# Mutations in a nanobody modelled against methylated-DNA--protein-cysteine methyltransferase

Target, from the Bacteroidota/Chlorobiota group: MTETIFYKGIVKSPVGNLEITATDKGVRRIEFLDEPITRIYEMNSQVQKCKQQLQEYFKGTRKLFTIDLDLQGTEFQKLVWMSLLTIPYAVTVSYKFIAKMVGDPNAVRAVGMANNKNNIPIIIPCHRIVGNKGSLTGYAGGLWRKDWLINHELEYSNSEKQLNLF

Starting nanobody: QVQLVESGGGLVQAGGSLRLSCAASGFISGNAILWWYRQAPGKEREWVAAIYIATGKTWYADSVKGRFTISRDNAKNTVYLQMNSLKPEDTAVYYCNVILVGPNYSAEEYWGQGTQVTVSA

In silico complex, binder last:
């Protein structure tokens, strides 16, 4: 008996409805939805905690997520995502910065691809990685969501924007 | 389980120097970045310097580049911020900060209590 049981929940947000998918190990996926969900979801404690923390994030009161994650991906993808988890609220870094952290400064394009395949946006802050001079160069949920998230964090930090400081 | 303690702050005249310390108790993995932040009166907290623990690579905000130097002593589990050519605008409480990622990819953030730096005109 090895079937994985999935639990789900919905969070309304300024960037649209968010569907949370989790296992007993942690949150596995956050998806941006364009339309309402009519199904009744079965939540577990992981989904409930994630929903609460996302609500706090969008209110501007939460700056760090303390959610267990059930990451699915290649070893390189996980290394990129772990590196992103260490980037503070309202700080943005370059793709080259992350490439250096993962030990391959020449892997800038591969880092960008891993960033775009992030299954748990917002919590794994793929919106905090930007191109040269702060350009927005990709986001699986659309560039408007990336821009919104970056500016949201700056608003609640009251700090000057520090794009491409690394 | 990590505690960070800043020290080395004080009163100094403009043009002077101070060396801040951030002593860490507990384990800090090499895949962590230690950040120095400052918060001036009436302003929000801003970062000023960072060091990647695994390699010792450093980064600086434009406002302090060339004047501040971050370094570390692995034996003492301590990171230093050497502040030279101090200006009144550098007056602030200085904090160190680290975010650690556990085996379940859960992030935990640690801050020190801060050390006051006052630069008189």
């Amino acid at each position: 008996m090895t079937e994985t049981i999935f639990y789900k929940g919905i969070v309304k947000s300024p960037v649209g409805n968010l569907e949370i998918t989790a296992t007993d190990k942690g949150v596995r996926r956050i998806e941006f939805l364009d339309e309402p969900i009519t199904r009744i979801y079965e939540m577990n404690s992981q989904v409930q905690k994630c929903k609460q923390q996302l609500q706090e994030y969008f209110k501007g009161t939460r700056k760090l997520f303390t959610i267990d994650l059930d990451l699915q991906g290649t070893e390189f993808q996980k290394l990129v995502w772990m590196s992103l988890l260490t980037i503070p609220y309202a700080v943005t870094v370059s793709y080259k910065f992350i490439a250096k952290m993962v030990g391959d400064p020449n892997a800038v394009r591969a880092v960008g691809m891993a960033n775009n395949k992030n299954n748990i946006p917002i919590i794994i802050p793929c919106h905090r990685i930007v191109g040269n001079k702060g350009s927005l160069t990709g986001y699986a949920g659309g560039l408007w969501r990336k821009d919104w998230l970056i500016n949201h964090e700056l608003e609640y930090s009251n700090s000057e924007k520090q794009l491409n400081l690394f | 389980q990590v505690q960070l303690v800043e020290s080395g702050g004080g009163l100094v005249q403009a043009g002077g120097s101070l060396r801040l310390s951030c002593a860490a108790s507990g384990f800090i993995s090499g895949n962590a970045i230690l950040w120095w932040y400052r918060q001036a009166p009436g302003k929000e907290r801003e970062w000023v310097a960072a060091i990647y623990i695994a390699t010792g690579k450093t980064w600086y905000a434009d406002s302090v580049k060339g004047r501040f130097t971050i370094s570390r002593d692995n034996a003492k589990n301590t990171v230093y911020l050497q502040m030279n050519s101090l200006k009144p605008e550098d007056t602030a409480v200085y904090y160190c900060n680290v975010i650690l990622v556990g085996p379940n990819y859960s992030a935990e953030e640690y801050w020190g209590q801060g050390t006051q730096v006052t630069v008189s005109a």

The site combined helical target residues, including Met82, Leu85, Thr86, Phe97 and Met101, with loop residues such as Leu64, Asp68, Leu69, Pro88 and Phe166. Numbering is sequential along each chain, without an antibody scheme. All structures and binding effects were computed rather than measured. Each candidate was compared with its parent, the best design up to that point.

## 1. p.Tyr105Trp + p.Glu108Met

This variant, built from the starting design, was predicted to be the weaker binder. In CDR3, Tyr105 had rested against target Leu69, Leu71 and Met82, while Glu108 only grazed target Leu64. No reliable complex emerged. The larger indole may have fitted poorly, but the two mutations were not separated.

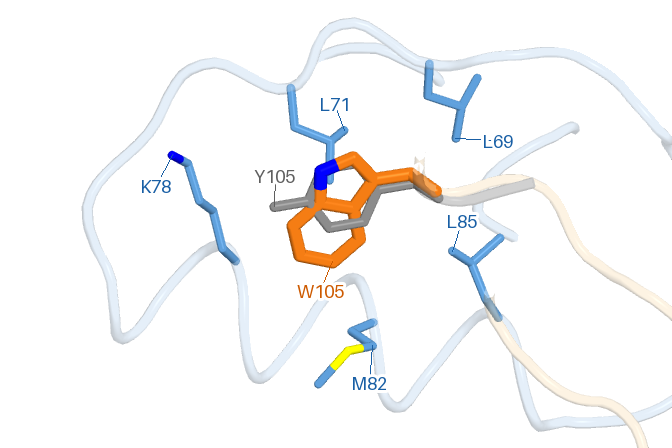
p.Tyr105Trp near target Leu69, Leu71 and Met82, with the old side chain gray, the new one orange and target residues blue. Here and below, any dashes link polar atoms that lie close in one sampled model; a bond that most other predictions lack is treated as absent in the text.

## 2. p.Ile99Val

The computed affinity with p.Ile99Val trailed the parent's. CDR3 Ile99 had contacted target Leu64, Thr86 and Pro88, and the variant could not be placed with confidence. Valine is one carbon shorter, which suggested that this patch needed the reach of isoleucine.

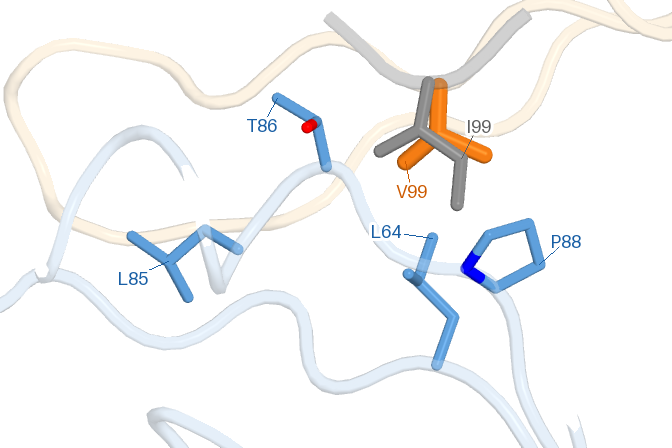
p.Ile99Val laid onto the parent's pose, near target Leu64, Thr86 and Pro88.

## 3. p.Trp59Ser + p.Asn104Thr

Modelling judged this pair strongly beneficial, and it became the parent. In CDR2, Ser59 kept the tryptophan's contact with target Phe166 but not Phe97. In CDR3, Thr104 preserved the backbone hydrogen bond to target Leu69 and added a hydrogen bond to target Asp68, whose carboxylate suits a hydroxyl donor. The nanobody shifted, and its Asn31 replaced Tyr52 in bonding to the target Met101 backbone. Neither mutation could be credited alone.

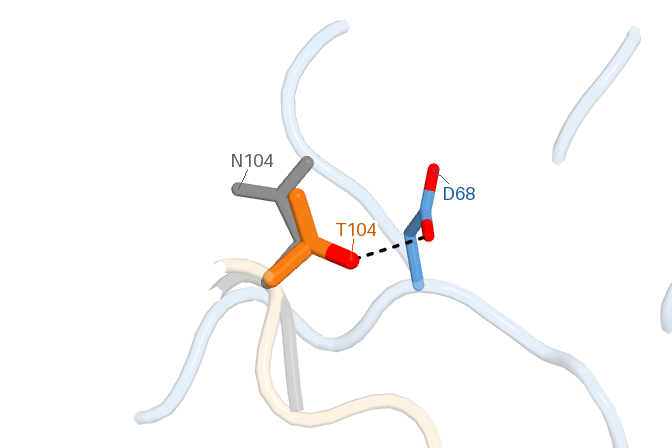
p.Asn104Thr beside target Asp68.

## 4. p.Tyr105Phe + p.Ala107Gly

Against the target, this form was predicted to perform far worse than the parent. It removed a hydroxyl beside target Leu69, Leu71 and Met82 and a methyl group beside target Leu64, and no dependable binding mode remained. Either loss, or the flexibility glycine brought to CDR3, could have been responsible.

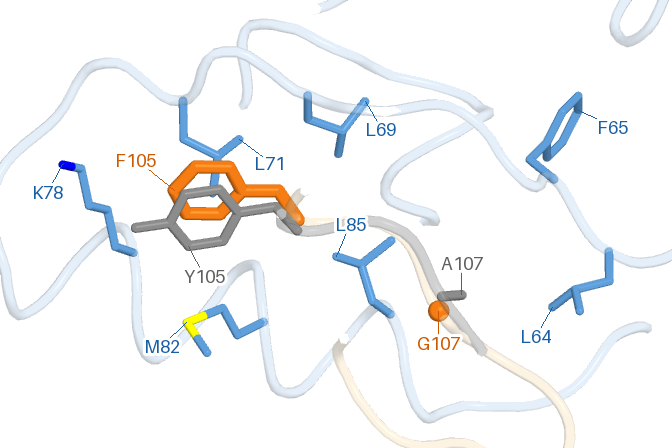
p.Tyr105Phe + p.Ala107Gly laid onto the parent's pose, near target Leu64, Leu69, Leu71 and Met82.

## 5. p.Glu109His

In the model, p.Glu109His left the nanobody better at binding, and it was carried forward. Both residues at this CDR3 position lay against target Leu64, a nonpolar neighbor that may favor a largely neutral ring over a carboxylate. Binder Ile99 lost contact with that leucine, but binder Ser59 and Asp62 gained hydrogen bonds to target Leu165 and Gln162, respectively, so the benefit may have been indirect.

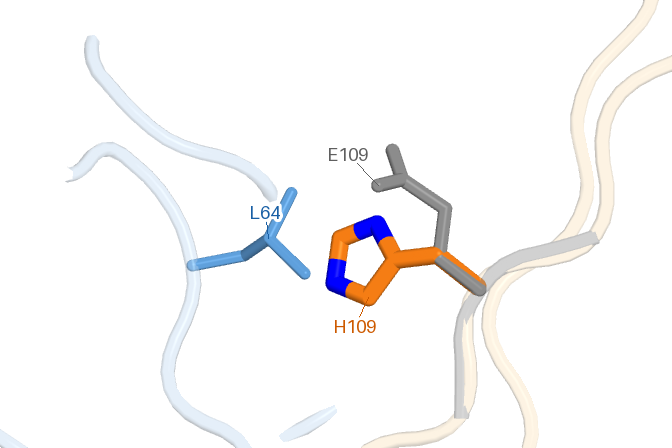
p.Glu109His beside target Leu64.

## 6. p.Tyr52Leu + p.Thr58Arg

This CDR2 variant was expected to bind more weakly than its parent. Leu52 retained the tyrosine's contacts with target Phe97 and Met101 but no longer reached Phe166, which position 58 merely brushed before and after. Binder Asn31 also lost its hydrogen bond to target Met101. Reduced aromatic contact was a plausible cause, although an effect of the arginine was not excluded.

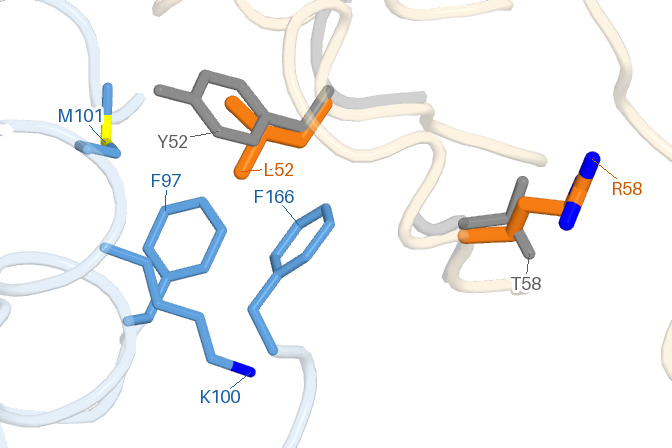
p.Tyr52Leu + p.Thr58Arg near target Phe97, Met101 and Phe166.

## 7. p.Ser59Trp

Predicted affinity with the reversion p.Ser59Trp fell below the parent's. The restored indole touched target Phe97 and Leu165 but gave up the serine's hydrogen bond to the Leu165 backbone. Binder positions 33, 35 and 59 all lost contact with target Phe166, although binder Lys57 gained a bond to its backbone. This single change supported serine over tryptophan, whose bulk probably disturbed the neighboring contacts.

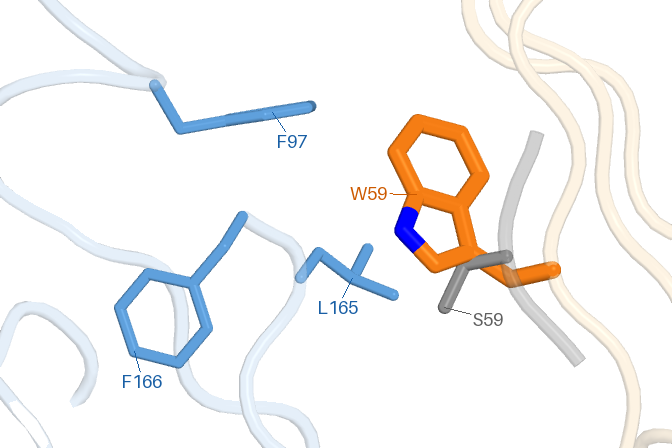
p.Ser59Trp near target Phe97, Leu165 and Phe166.

## 8. p.Ala107Tyr + p.His109Val

The computed verdict on this CDR3 pair was strongly detrimental. Where alanine had only skimmed target Phe65 and Leu85, Tyr107 pressed against Leu64 and Leu85 and hydrogen-bonded to the Phe65 backbone. Val109 kept target Leu64 and added Phe166. However, the nanobody moved, separating its Ile33 from target Phe97 and Phe166 and breaking its Asn31 bond to target Met101. The local gains apparently failed to offset that rearrangement.

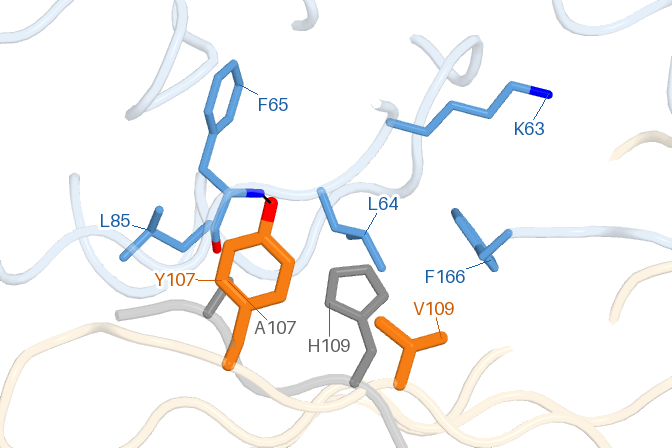
p.Ala107Tyr + p.His109Val near target Leu64, Phe65, Leu85 and Phe166.

## 9. p.Gly30Ser

The p.Gly30Ser form performed worse than the parent in the predictions. Neither residue at this CDR1 position consistently touched the target, so direct contacts did not explain the result. Distant interactions disappeared, including a salt bridge from binder Glu44 to target Lys63. The loop may have needed glycine's backbone freedom.

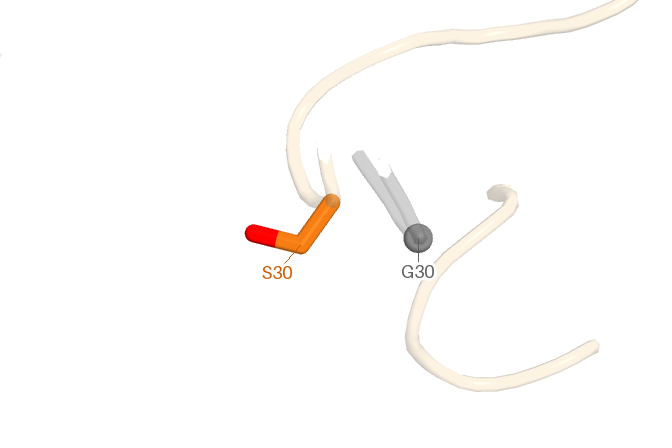
p.Gly30Ser, with no target residue close enough to be drawn.

## 10. p.Tyr52Asn + p.Thr58Pro

As modelled, this CDR2 pair left the nanobody worse at binding. Asn52 traded the tyrosine's contacts with target Phe97, Met101 and Phe166 for a hydrogen bond to the Met101 backbone. Pro58 made only slight contact in the reoriented complex. As in candidate 6, losing the ring may have been costly, but position 58 had again changed too.

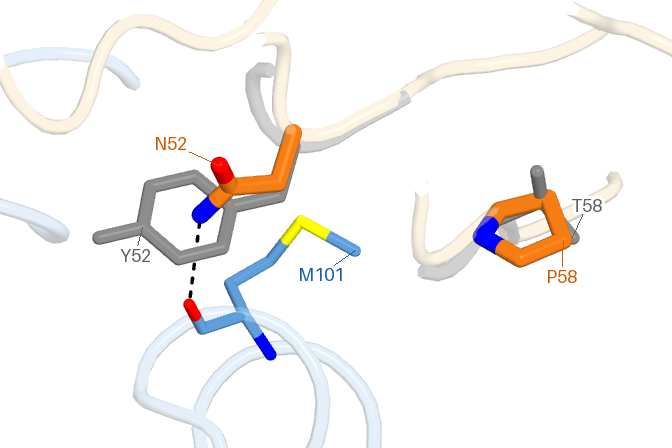
p.Tyr52Asn + p.Thr58Pro near target Met101, with the parent laid onto the new pose.

## 11. p.Ala107Pro

The p.Ala107Pro variant was predicted to be by far the weaker binder. Proline made fuller contact than alanine, against target Leu64 and Leu85, yet binder Trp35, Glu44 and Trp47 lost interactions with target Phe166, Asn158 and Gln162, respectively. Together with the glycine and tyrosine candidates, this suggested that alanine suited both the space available and the conformation of CDR3.

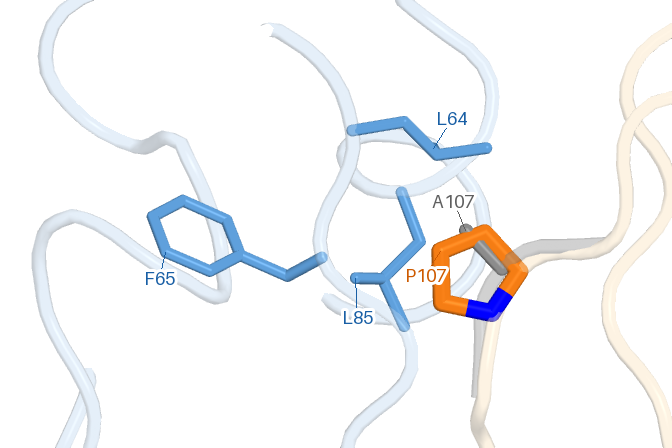
p.Ala107Pro near target Leu64, Phe65 and Leu85.

## 12. p.Ser106Asn

The modelled affinity with p.Ser106Asn roughly equalled that of the parent, which was retained. Both small polar residues lay at the fringe of target Ile67 and Asp68, so this CDR3 exchange probably had little to gain or lose.

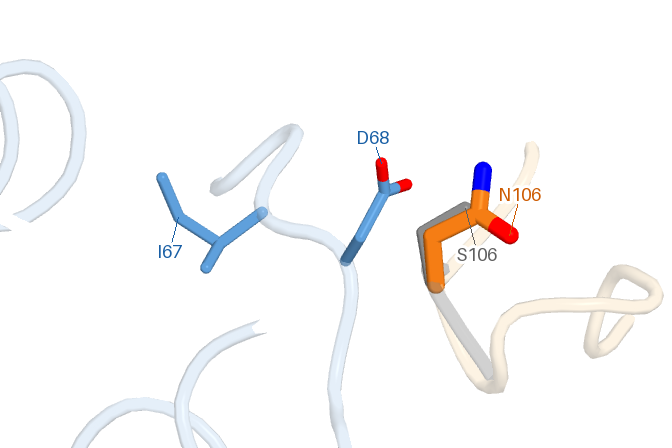
p.Ser106Asn near target Ile67 and Asp68.

## 13. p.Ile33Thr + p.Lys57Ala

The pair was computed to be beneficial and became the parent. In CDR1, Thr33 exchanged the isoleucine's contacts with target Phe97 and Phe166 for a hydrogen bond to target Thr86. In CDR2, Lys57 had touched target Phe166, whereas Ala57 nestled against target Phe97, Lys100 and Met101. The nanobody settled differently, with its Trp35 leaving target Phe166 and bonding to the Thr86 backbone. A short, uncharged residue may have eased the approach to target Lys100, but neither mutation was tested alone.

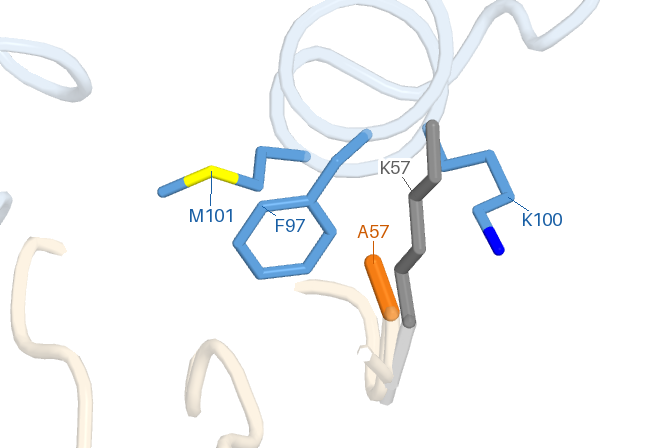
p.Lys57Ala near target Phe97, Lys100 and Met101, with the previous parent laid onto the new pose.

## 14. p.Ser59Glu

The p.Ser59Glu form was predicted to perform on a par with the parent and was not adopted. Glutamate kept the serine's contact with target Phe97 and formed a salt bridge with target Lys100, while binder Ala57 lost Phe97. That loss, or the cost of desolvating the charges, may have cancelled the gain.

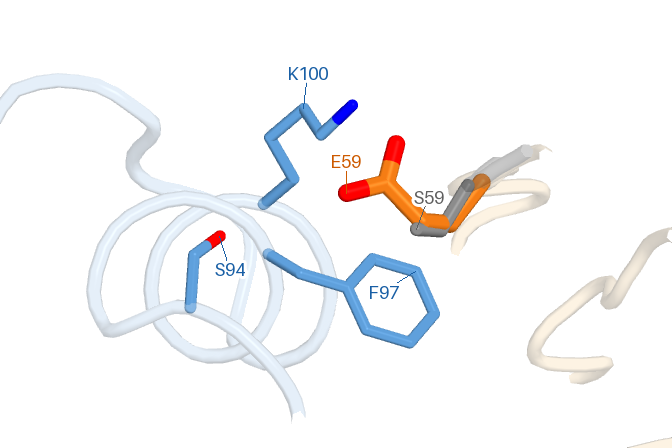
p.Ser59Glu near target Ser94, Phe97 and Lys100.

## 15. p.Ser106Ile

In the model, p.Ser106Ile left binding no better or worse, and the parent stood. Isoleucine turned the serine's glancing approach to target Thr66 and Ile67 into firm contact. However, binder Thr104 lost target Asp68 and binder Val101 lost target Met82, suggesting an even trade.

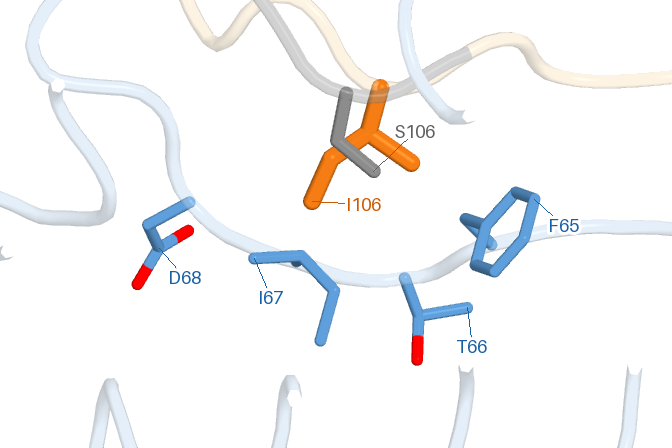
p.Ser106Ile near target Thr66, Ile67 and Asp68.

## 16. p.Ile99Leu + p.Tyr105Ser

This variant was expected to bind far more weakly than its parent. It altered the branching of the side chain against target Thr86 and Pro88 and removed the ring covering target Leu69, Leu71 and Met82. No credible complex was obtained, consistent with earlier changes at either position, although their shares could not be separated.

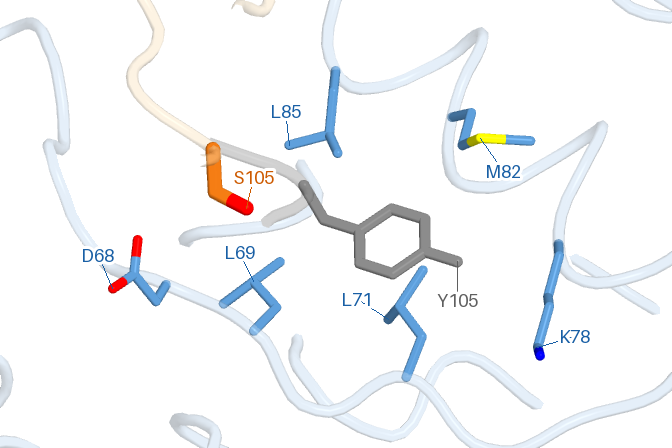
p.Ile99Leu + p.Tyr105Ser laid onto the parent's pose, with target Leu69, Leu71 and Met82 around binder position 105.

## Final design and target preferences

Candidate 13 was the best overall, with a confidently modelled interface and far better predicted binding than the start. It carried p.Ile33Thr + p.Lys57Ala + p.Trp59Ser + p.Asn104Thr + p.Glu109His.

Final nanobody: QVQLVESGGGLVQAGGSLRLSCAASGFISGNATLWWYRQAPGKEREWVAAIYIATGATSYADSVKGRFTISRDNAKNTVYLQMNSLKPEDTAVYYCNVILVGPTYSAEHYWGQGTQVTVSA

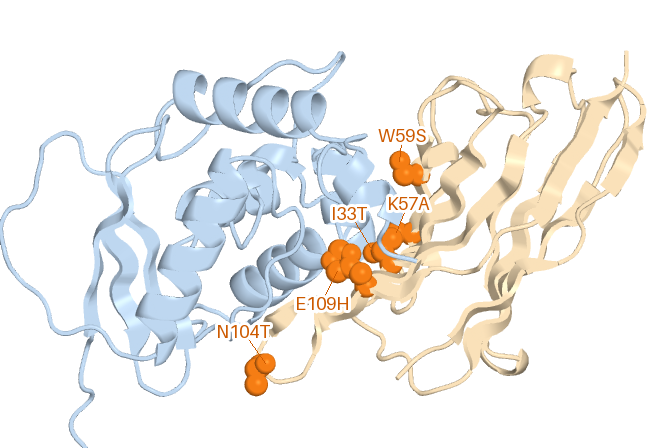
The final complex, with the target pale blue, the nanobody pale orange and side chains that differ from the start as orange spheres.

The predictions favored a largely nonpolar CDR3 face: Ile99 against target Thr86 and Pro88, Val101 against target Met82 and Leu85, and Tyr105 over target Leu69, Leu71 and Met82. They also favored histidine over glutamate at binder position 109, beside target Leu64. Hydroxyl-bearing Thr33 and Thr104 supplied hydrogen bonds to target Thr86 and Asp68, while binder Trp35 covered target Ile87, Pro88 and Val91. Facing the target helix bearing Phe97, Lys100 and Met101, the preferred CDR2 combined aromatic Tyr52 with small Ala57 and Ser59. Support for the binder residues at 33, 52, 57, 104 and 105 came from paired mutations, and positions 35 and 101 were never varied.

Binder position 106 tolerated asparagine or isoleucine, and 59 tolerated glutamate, without predicted gain. The predictions argued against tryptophan at 59, shortening Ile99, and replacing Gly30, Tyr105 or Ala107. They did not favor extra local contact that came at the expense of the rest of the interface.